# Design review of a minibinder for an Actinomycetes carrier domain-containing protein

The starting design was a 79-residue, three-helix minibinder that lay with its second and third helices against a carrier domain-containing protein from Actinomycetes. All structures and binding effects described here were predicted by computation, and none is an experimental finding.

Target sequence: MTAQSTSTTDEVTAVVREFITRLSGRPGIEDDRPLISGGVLDSIAAVQMVDFVERTFHVEVTDEDLELVNFDSVRGLAALVARRVAAA

Starting design: SEEAVAAALEAAEEVVEAFEESESDSLFRRLLRRLQFLFFYLLGGAGASSEARRRYRRRFYRFLRRFLRAWRRRQAAQQ

This is the structural model for those sequences.
Amino acid sequence: MTAQSTSTTDEVTAVVREFITRLSGRPGIEDDRPLISGGVLDSIAAVQMVDFVERTFHVEVTDEDLELVNFDSVRGLAALVARRVAAA
Amino acid sequence: SEEAVAAALEAAEEVVEAFEESESDSLFRRLLRRLQFLFFYLLGGAGASSEARRRYRRRFYRFLRRFLRAWRRRQAAQQ
Repeated sequence: MTAQSTSTTDEVTAVVREFITRLSGRPGIEDDRPLISGGVLDSIAAVQMVDFVERTFHVEVTDEDLELVNFDSVRGLAALVARRVAAA
Repeated sequence: SEEAVAAALEAAEEVVEAFEESESDSLFRRLLRRLQFLFFYLLGGAGASSEARRRYRRRFYRFLRRFLRAWRRRQAAQQ
């Protein structure tokens, strides 16, 4: 069991991974798997990701956050969340 | 090109303005198509200067917030 070494980033990543799994209907998505550019999700998923992040973590996504890299993988979205939570 | 992005943003802004007045399903679907084009090519593209990207990103952010508001209303109505 490695839960004792889990950081806030690791916890965020796990929550984000679960969300992306549900949204895509695809189990086992690698954290670096290209989502939108790789055809796993369509562009509406970016709206769903923004909605999810803001509601779940109580942060606001900003105009500077609007880069494809932030929405094109589990790792990218988790990193965005971590930045916004730290800035809140 | 920068001109193509600007034209796409202008078109998207016109559609969202019309959508906010009527909220028709056909306009919502047009917004989804514009979102896909803008998100994929504007935010993932590497051809624009960083100042141009910041300028268009702010306009796209404004469009996204309006679209998100409409999308949230539709999600609530489905419950």

On binder helix 2, Leu32, Leu35 and Phe39 covered a hydrophobic patch formed by target Ile44, Ala46 and Val47. On helix 3, Phe60, Tyr61 and Leu64 gathered around Leu66 in a target loop, while arginines paired with the target's acidic Asp51, Glu54, Asp63 and Glu67. Below, residues belong to the binder unless marked as the target's, and the parent is the best design at that point.

(1) The first mutant combined Leu43→Met, Leu64→Met, Trp71→Arg and Arg72→Asn. Both leucines had touched target Leu66, Trp71 had covered target Val47, Gln48 and Asp51, and Arg72 had formed salt bridges with target Asp51 and Glu54. The set was predicted to impair binding, and the parent stayed. No reliable pose emerged, so the loss of aromatic packing and charge pairing was only a possible cause.

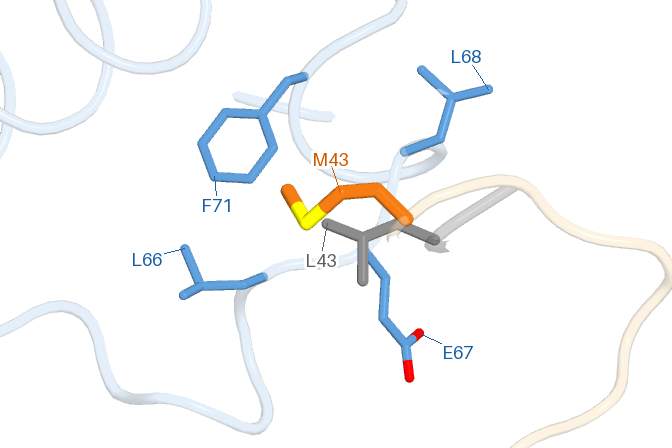
Leu43→Met beside target Leu66, Glu67 and Leu68, with the old side chain gray, the new one orange and target residues blue. Only one of the repeated predictions is pictured each time, with dashes for its possible hydrogen bonds; the description keeps to bonds found in a majority of the models.

(2) Leu35→Gly and Phe67→Tyr changed residues resting on target Val47, while Tyr61→Lys replaced a ring hydrogen-bonded to target Glu60 and the Val61 backbone. This mutant was predicted to bind more weakly and was dropped. Its placement was uncertain, though glycine may have both uncovered the patch and loosened helix 2.

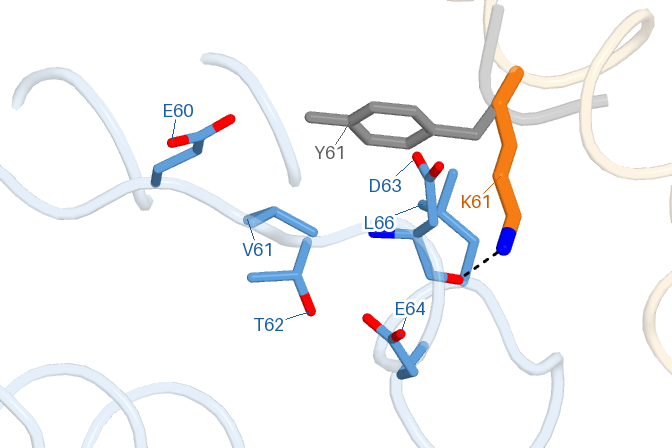
Tyr61→Lys beside target Glu60, Val61, Asp63 and Leu66.

(3) Next came Leu35→Phe, Gln36→Ala, Leu43→Ala and Trp71→Phe. Leu35 and Trp71 had shared target Val47, Gln36 had hydrogen-bonded to target Ser43, and Leu43 had lain along target Leu66 to Leu68. The combination was predicted to improve binding greatly and became the parent. Phe35 spanned target Ile44, Ala46 and Val47, Ala43 kept the backbone hydrogen bond to target Leu68, Phe71 rested on target Gln48 and Asp51, and Ala36 made little contact. Fuller coverage of the hydrophobic patch plausibly helped, although no mutation was tested alone.

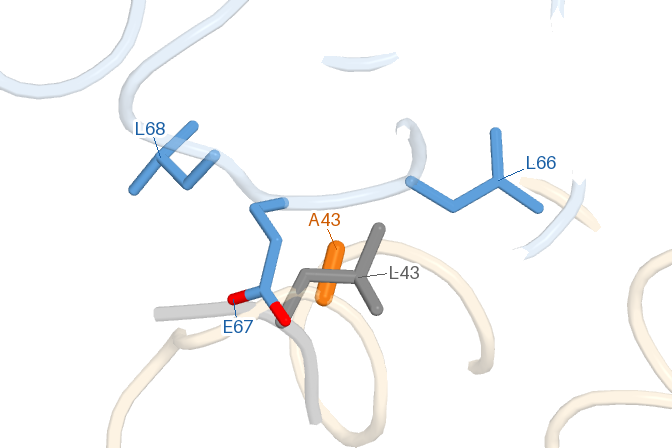
Leu43→Ala beside target Leu66, Glu67 and Leu68.

(4) Phe40→Met and Ser49→Asp altered residues without lasting target contacts, and Tyr61→His altered the ring lying along the target loop. Predicted to be beneficial, all three were carried forward. Met40 reached target Ile36 and Ser43, while Asp49 stayed clear. His61 gave up the hydrogen bond to target Glu60 but kept the one to the target Val61 backbone. Flexible methionine and a smaller polar ring may have let the helices settle more closely.

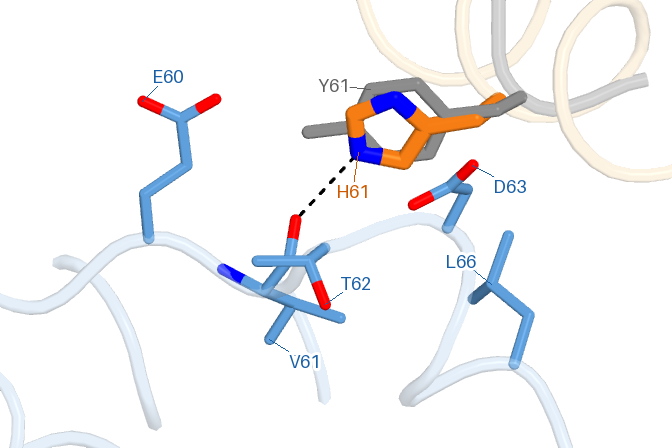
Tyr61→His against target Glu60 to Asp63 and Leu66.

(5) Among Phe19→Ala, Arg55→Tyr, Phe67→Leu and Ala70→Val, only position 67 had steadily touched the target, at Val47. The mutant was predicted to bind more tightly and took over as parent. Leu67 kept that contact, and Arg57 traded packing on target Leu66 for a salt bridge with target Glu67. These small shifts did not clearly explain the gain.

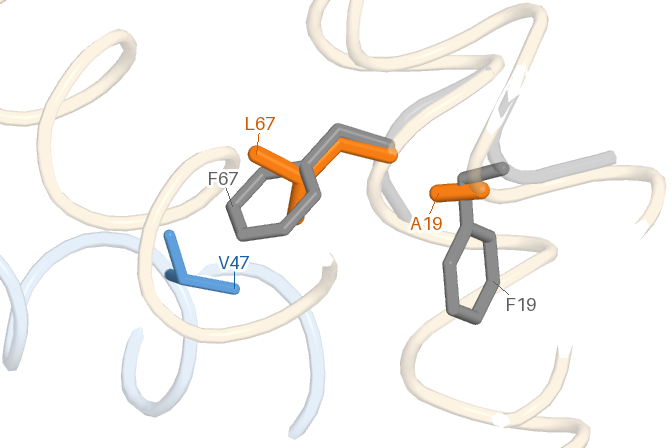
Phe67→Leu and Phe19→Ala, shown with target Val47.

(6) Phe35→Tyr, Met40→Ser and Leu64→Tyr replaced residues that had touched, respectively, the hydrophobic patch, target Ser43 and Leu68, and target Leu66. They were predicted to diminish binding sharply and were discarded. Tyr35 hydrogen-bonded to the target Ser43 backbone but left target Ala46, Ser40 lost contact, and Tyr64 extended to target Val47 and Val50. Burying hydroxyls on nonpolar surface may have cost more than the new contacts returned.

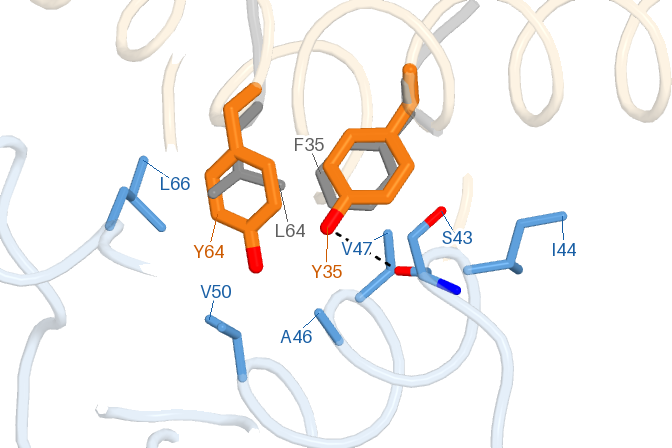
Phe35→Tyr and Leu64→Tyr among target Ser43, Ala46, Val47, Val50 and Leu66.

(7) This mutant carried Phe35→Arg, Arg65→His, Arg72→Val and Gln75→Tyr. Phe35 had covered the patch, both arginines had paired with target Glu54, and Gln75 had grazed target Asp51 and Arg55. The mutations were predicted to be strongly deleterious and were not kept. There was no dependable pose, but adding charge at a greasy site while removing it from an acidic one probably suited neither.

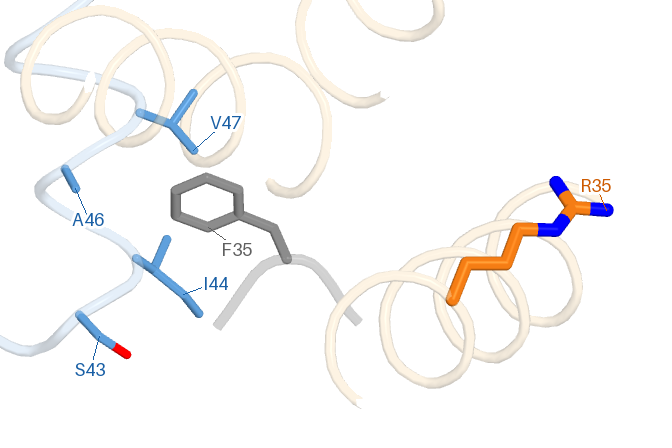
Phe35→Arg laid onto the parent's pose, near target Ile44, Ala46 and Val47.

(8) Leu32→Asn changed a contact with target Ile44, and Arg65→Gln, Phe71→Arg and Arg72→Tyr changed residues facing the target helix from Val47 to Glu54. Together they were predicted to weaken binding greatly, so the parent stood. The complex could not be modelled with confidence; lost hydrophobic cover and lost salt bridges were both plausible causes.

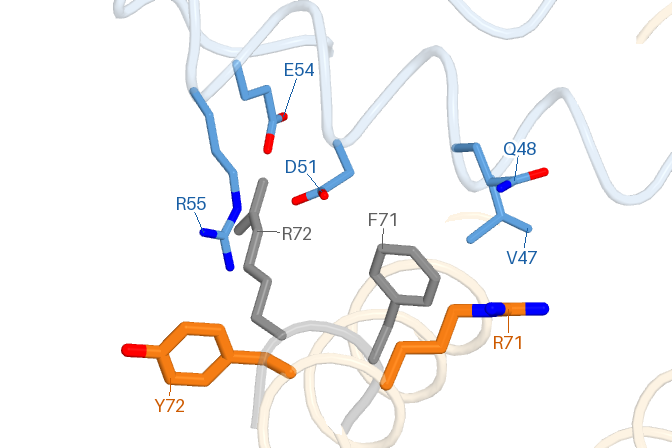
Arg72→Tyr and Phe71→Arg near target Val47, Asp51 and Glu54.

(9) Gly44→Pro, Phe60→His, Leu64→Phe and Arg72→His came together. Gly44 had brushed target Leu68, Phe60 and Leu64 had flanked target Leu66, and Arg72 had bridged target Asp51 and Glu54. The mutant was predicted to bind far more weakly and was set aside. His72 hydrogen-bonded to target Asp51 without the salt bridges, His60 scarcely reached target Leu66, and Phe64 spread onto target Val47 and Val50. Ala43 lost its backbone hydrogen bond, perhaps because the adjacent proline distorted the helix end.

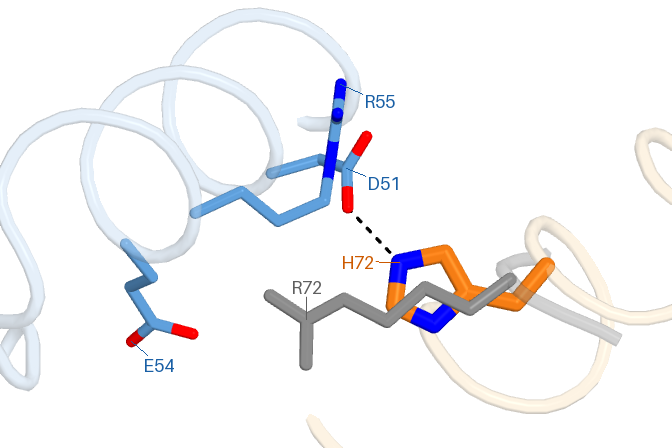
Arg72→His facing target Asp51, Glu54 and Arg55.

(10) Phe60→Ser and His61→Asn removed rings from beside target Leu66, while Leu67→Met and Arg72→Ala changed contacts with target Val47 and the target's Asp51–Glu54 pair. The set was predicted to impair binding severely and was dropped. With no trustworthy pose, one could only infer that the shorter side chains left the loop and the acids poorly engaged.

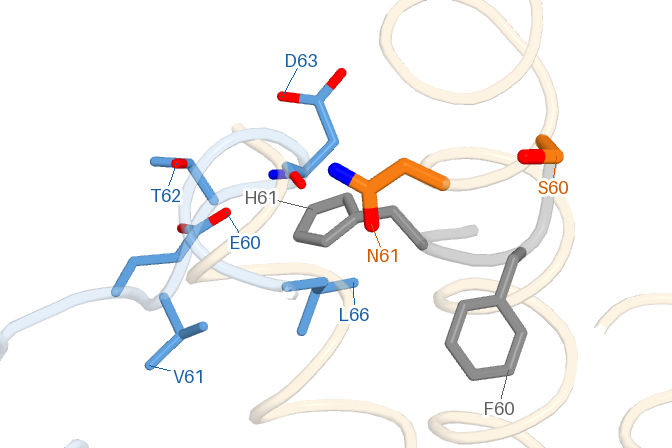
His61→Asn and Phe60→Ser laid onto the parent's pose, beside target Val61, Asp63 and Leu66.

(11) The mutations were Ala43→Tyr, His61→Asn, Phe71→Arg and Gln75→Arg. Ala43 and His61 had held the target loop's backbone, Phe71 had covered target Val47, Gln48 and Asp51, and Gln75 had been peripheral. They were predicted to diminish binding and were not retained. Tyr43 kept its backbone hydrogen bond, but Asn61 touched only target Asp63. Arg71 gained a salt bridge to target Asp51, which apparently did not repay the packing lost at positions 61 and 71.

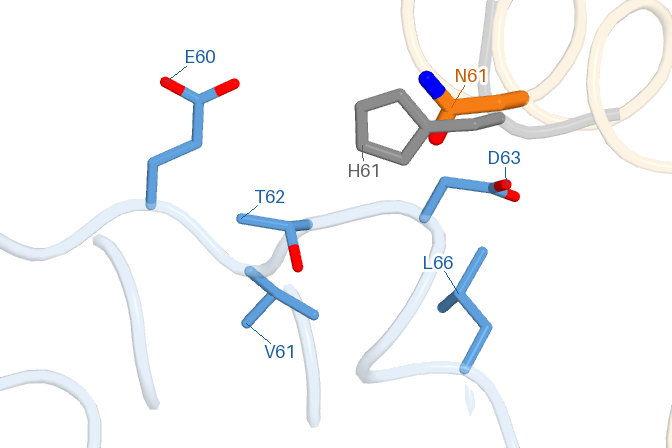
His61→Asn beside target Val61, Thr62, Asp63 and Leu66.

(12) Phe39→Tyr altered a ring seated against target Ala46, Leu68 and Phe71, alongside Ala43→Leu by target Glu67 and Leu68→Met by target Val50 and Asp51. This combination was predicted to be highly deleterious, and the parent remained. Met68 kept its contacts, but Tyr39 left its seat to hydrogen-bond with the target Leu66 backbone, and both Leu43 and Phe35 lost their packing. The added hydroxyl or the bulk at position 43 may have displaced helix 2.

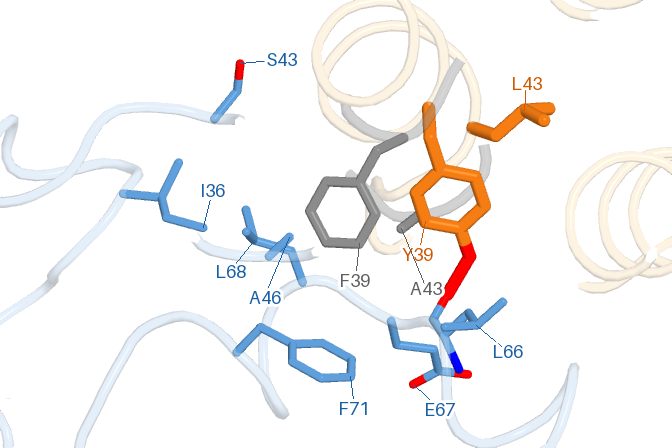
Phe39→Tyr and Ala43→Leu among target Ala46, Leu66, Leu68 and Phe71.

(13) Arg57→Thr, Phe71→His and Arg72→Gln replaced a salt-bridge partner of target Glu67, the ring over target Val47, and the partner of target Asp51 and Glu54. The mutant was predicted to bind much more weakly and was discarded. Its pose was unresolved, but less positive charge facing an acidic surface was a reasonable explanation.

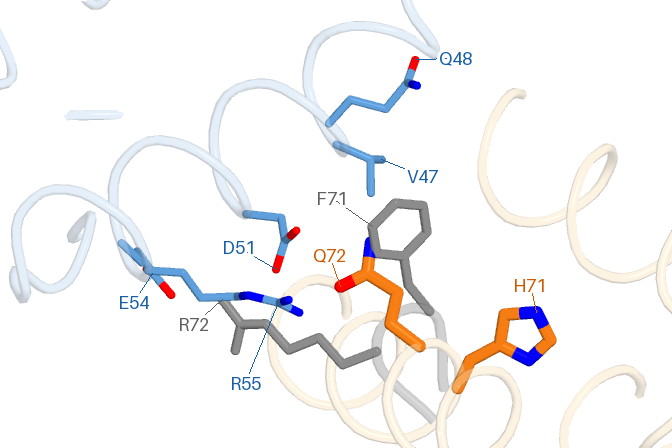
Arg72→Gln and Phe71→His laid onto the parent's pose, near target Val47, Asp51 and Glu54.

(14) Leu32→Arg and Met40→Val changed contacts around target Ile44 and Ser43, while Arg65→Lys and Arg72→Asn changed the partners of target Glu54. They were predicted to weaken binding markedly and were left behind. Arg32 paired with target Asp42 and Lys65 kept its salt bridge, but Val40 lost contact and Asn72 only skimmed target Asp51. The shorter side chains at positions 40 and 72 probably outweighed the new pairing.

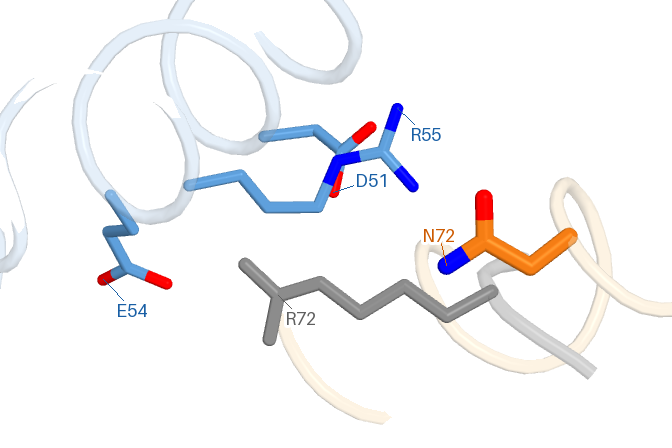
Arg72→Asn facing target Asp51, Glu54 and Arg55.

(15) Leu32→Glu, His61→Ser, Arg65→Tyr and Arg72→Lys replaced residues that had engaged target Ile44, the loop around target Val61, and target Asp51 and Glu54. Predicted to impair binding heavily, the set was dropped. Glu32 stayed on target Ile44, Ser61 touched only target Asp63, and Tyr65 hydrogen-bonded to target Glu54 and the Val61 backbone. Lys72 paired with target Asp51 alone, leaving target Glu54 without a salt bridge, which likely contributed.

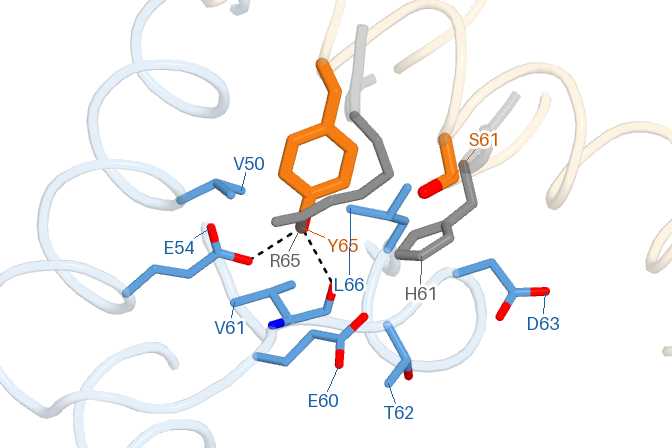
His61→Ser and Arg65→Tyr near target Val50, Glu54, Val61 and Asp63.

(16) Phe39→Tyr and Gly44→Phe altered residues near target Leu68, and His61→Trp and Arg65→Lys altered partners of target Val61 and Glu54. The mutations were predicted to diminish binding greatly, leaving the parent in place. No convincing pose was found, though the larger side chains may have crowded the target loop.

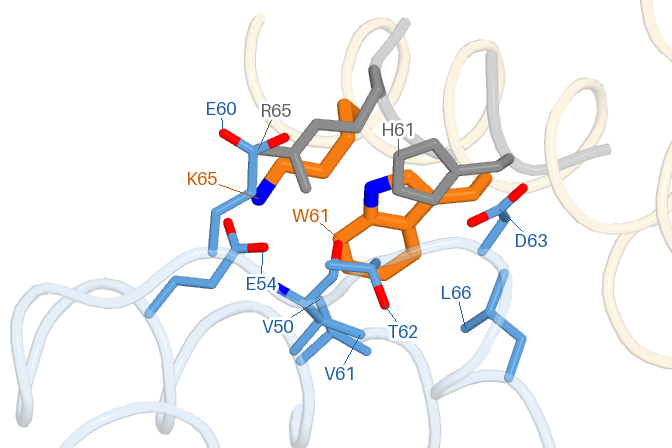
His61→Trp and Arg65→Lys laid onto the parent's pose, near target Glu54, Val61 and Leu66.

(17) Ala18→Glu, Arg30→Ala and Ala46→Gly changed residues without steady target contacts, and Ala36→Glu changed one that had grazed target Ser43 and Ile44. The set was predicted to be roughly neutral, and the parent was kept. Glu36 hydrogen-bonded to target Ser43 and touched target Ile44, while Met40 lost target Leu68, so the effects may have offset each other.

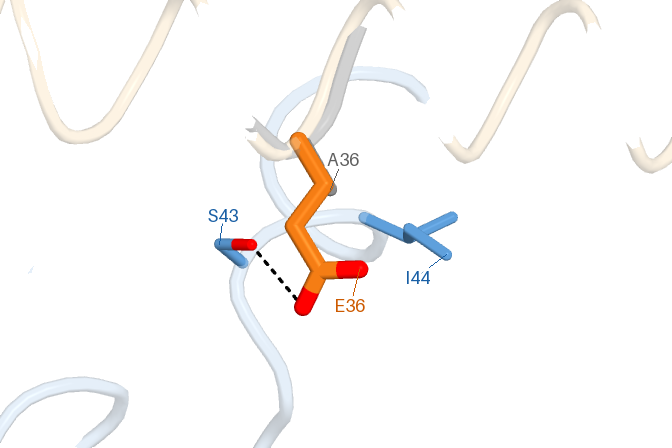
Ala36→Glu beside target Ser43 and Ile44.

The best design was mutant 5, which accumulated the mutations of mutants 3, 4 and 5. It had a confidently modelled interface and was predicted to bind far more tightly than the start.

Final design: SEEAVAAALEAAEEVVEAAEESESDSLFRRLLRRFAFLFMYLAGGAGADSEARRYYRRRFHRFLRRLLRVFRRRQAAQQ

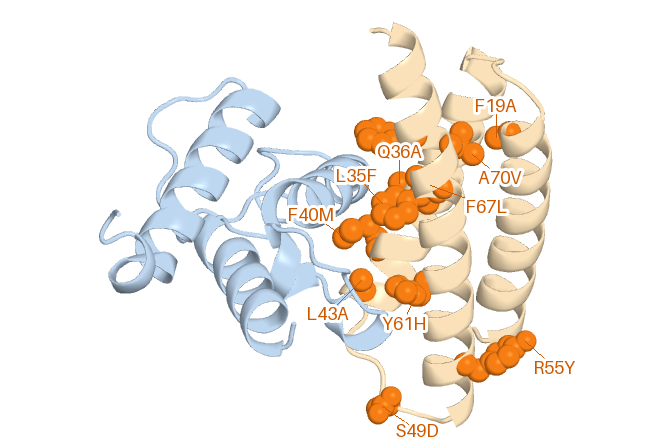
The final complex, with the target pale blue, the binder pale orange and side chains that differ from the start as orange spheres.

Because mutations always came in groups, preferences at single positions remained inferences. Over the target's hydrophobic patch, the predictions favored nonpolar side chains: Leu32, Phe35, Phe39, Leu67 and Phe71, with Met40 and binder Leu68 alongside. Mutants with tyrosine at 35 or 39, or with polar or charged residues at 32, 35 or 71, all fared worse, even when they gained hydrogen bonds or salt bridges.

Along the target loop, the predictions favored a small Ala43 with its backbone bonded to target Leu68, a compact hydrogen-bonding ring in His61, and Phe60 and Leu64 around target Leu66. Proline or bulk at 44, aromatic rings at 64 and short polar residues at 61 appeared best avoided. Against the target's acids, they favored arginines at 57, 65 and 72. Every mutant that gave up Arg72, which reached both target Asp51 and Glu54, was predicted to bind more weakly, even when lysine preserved the charge.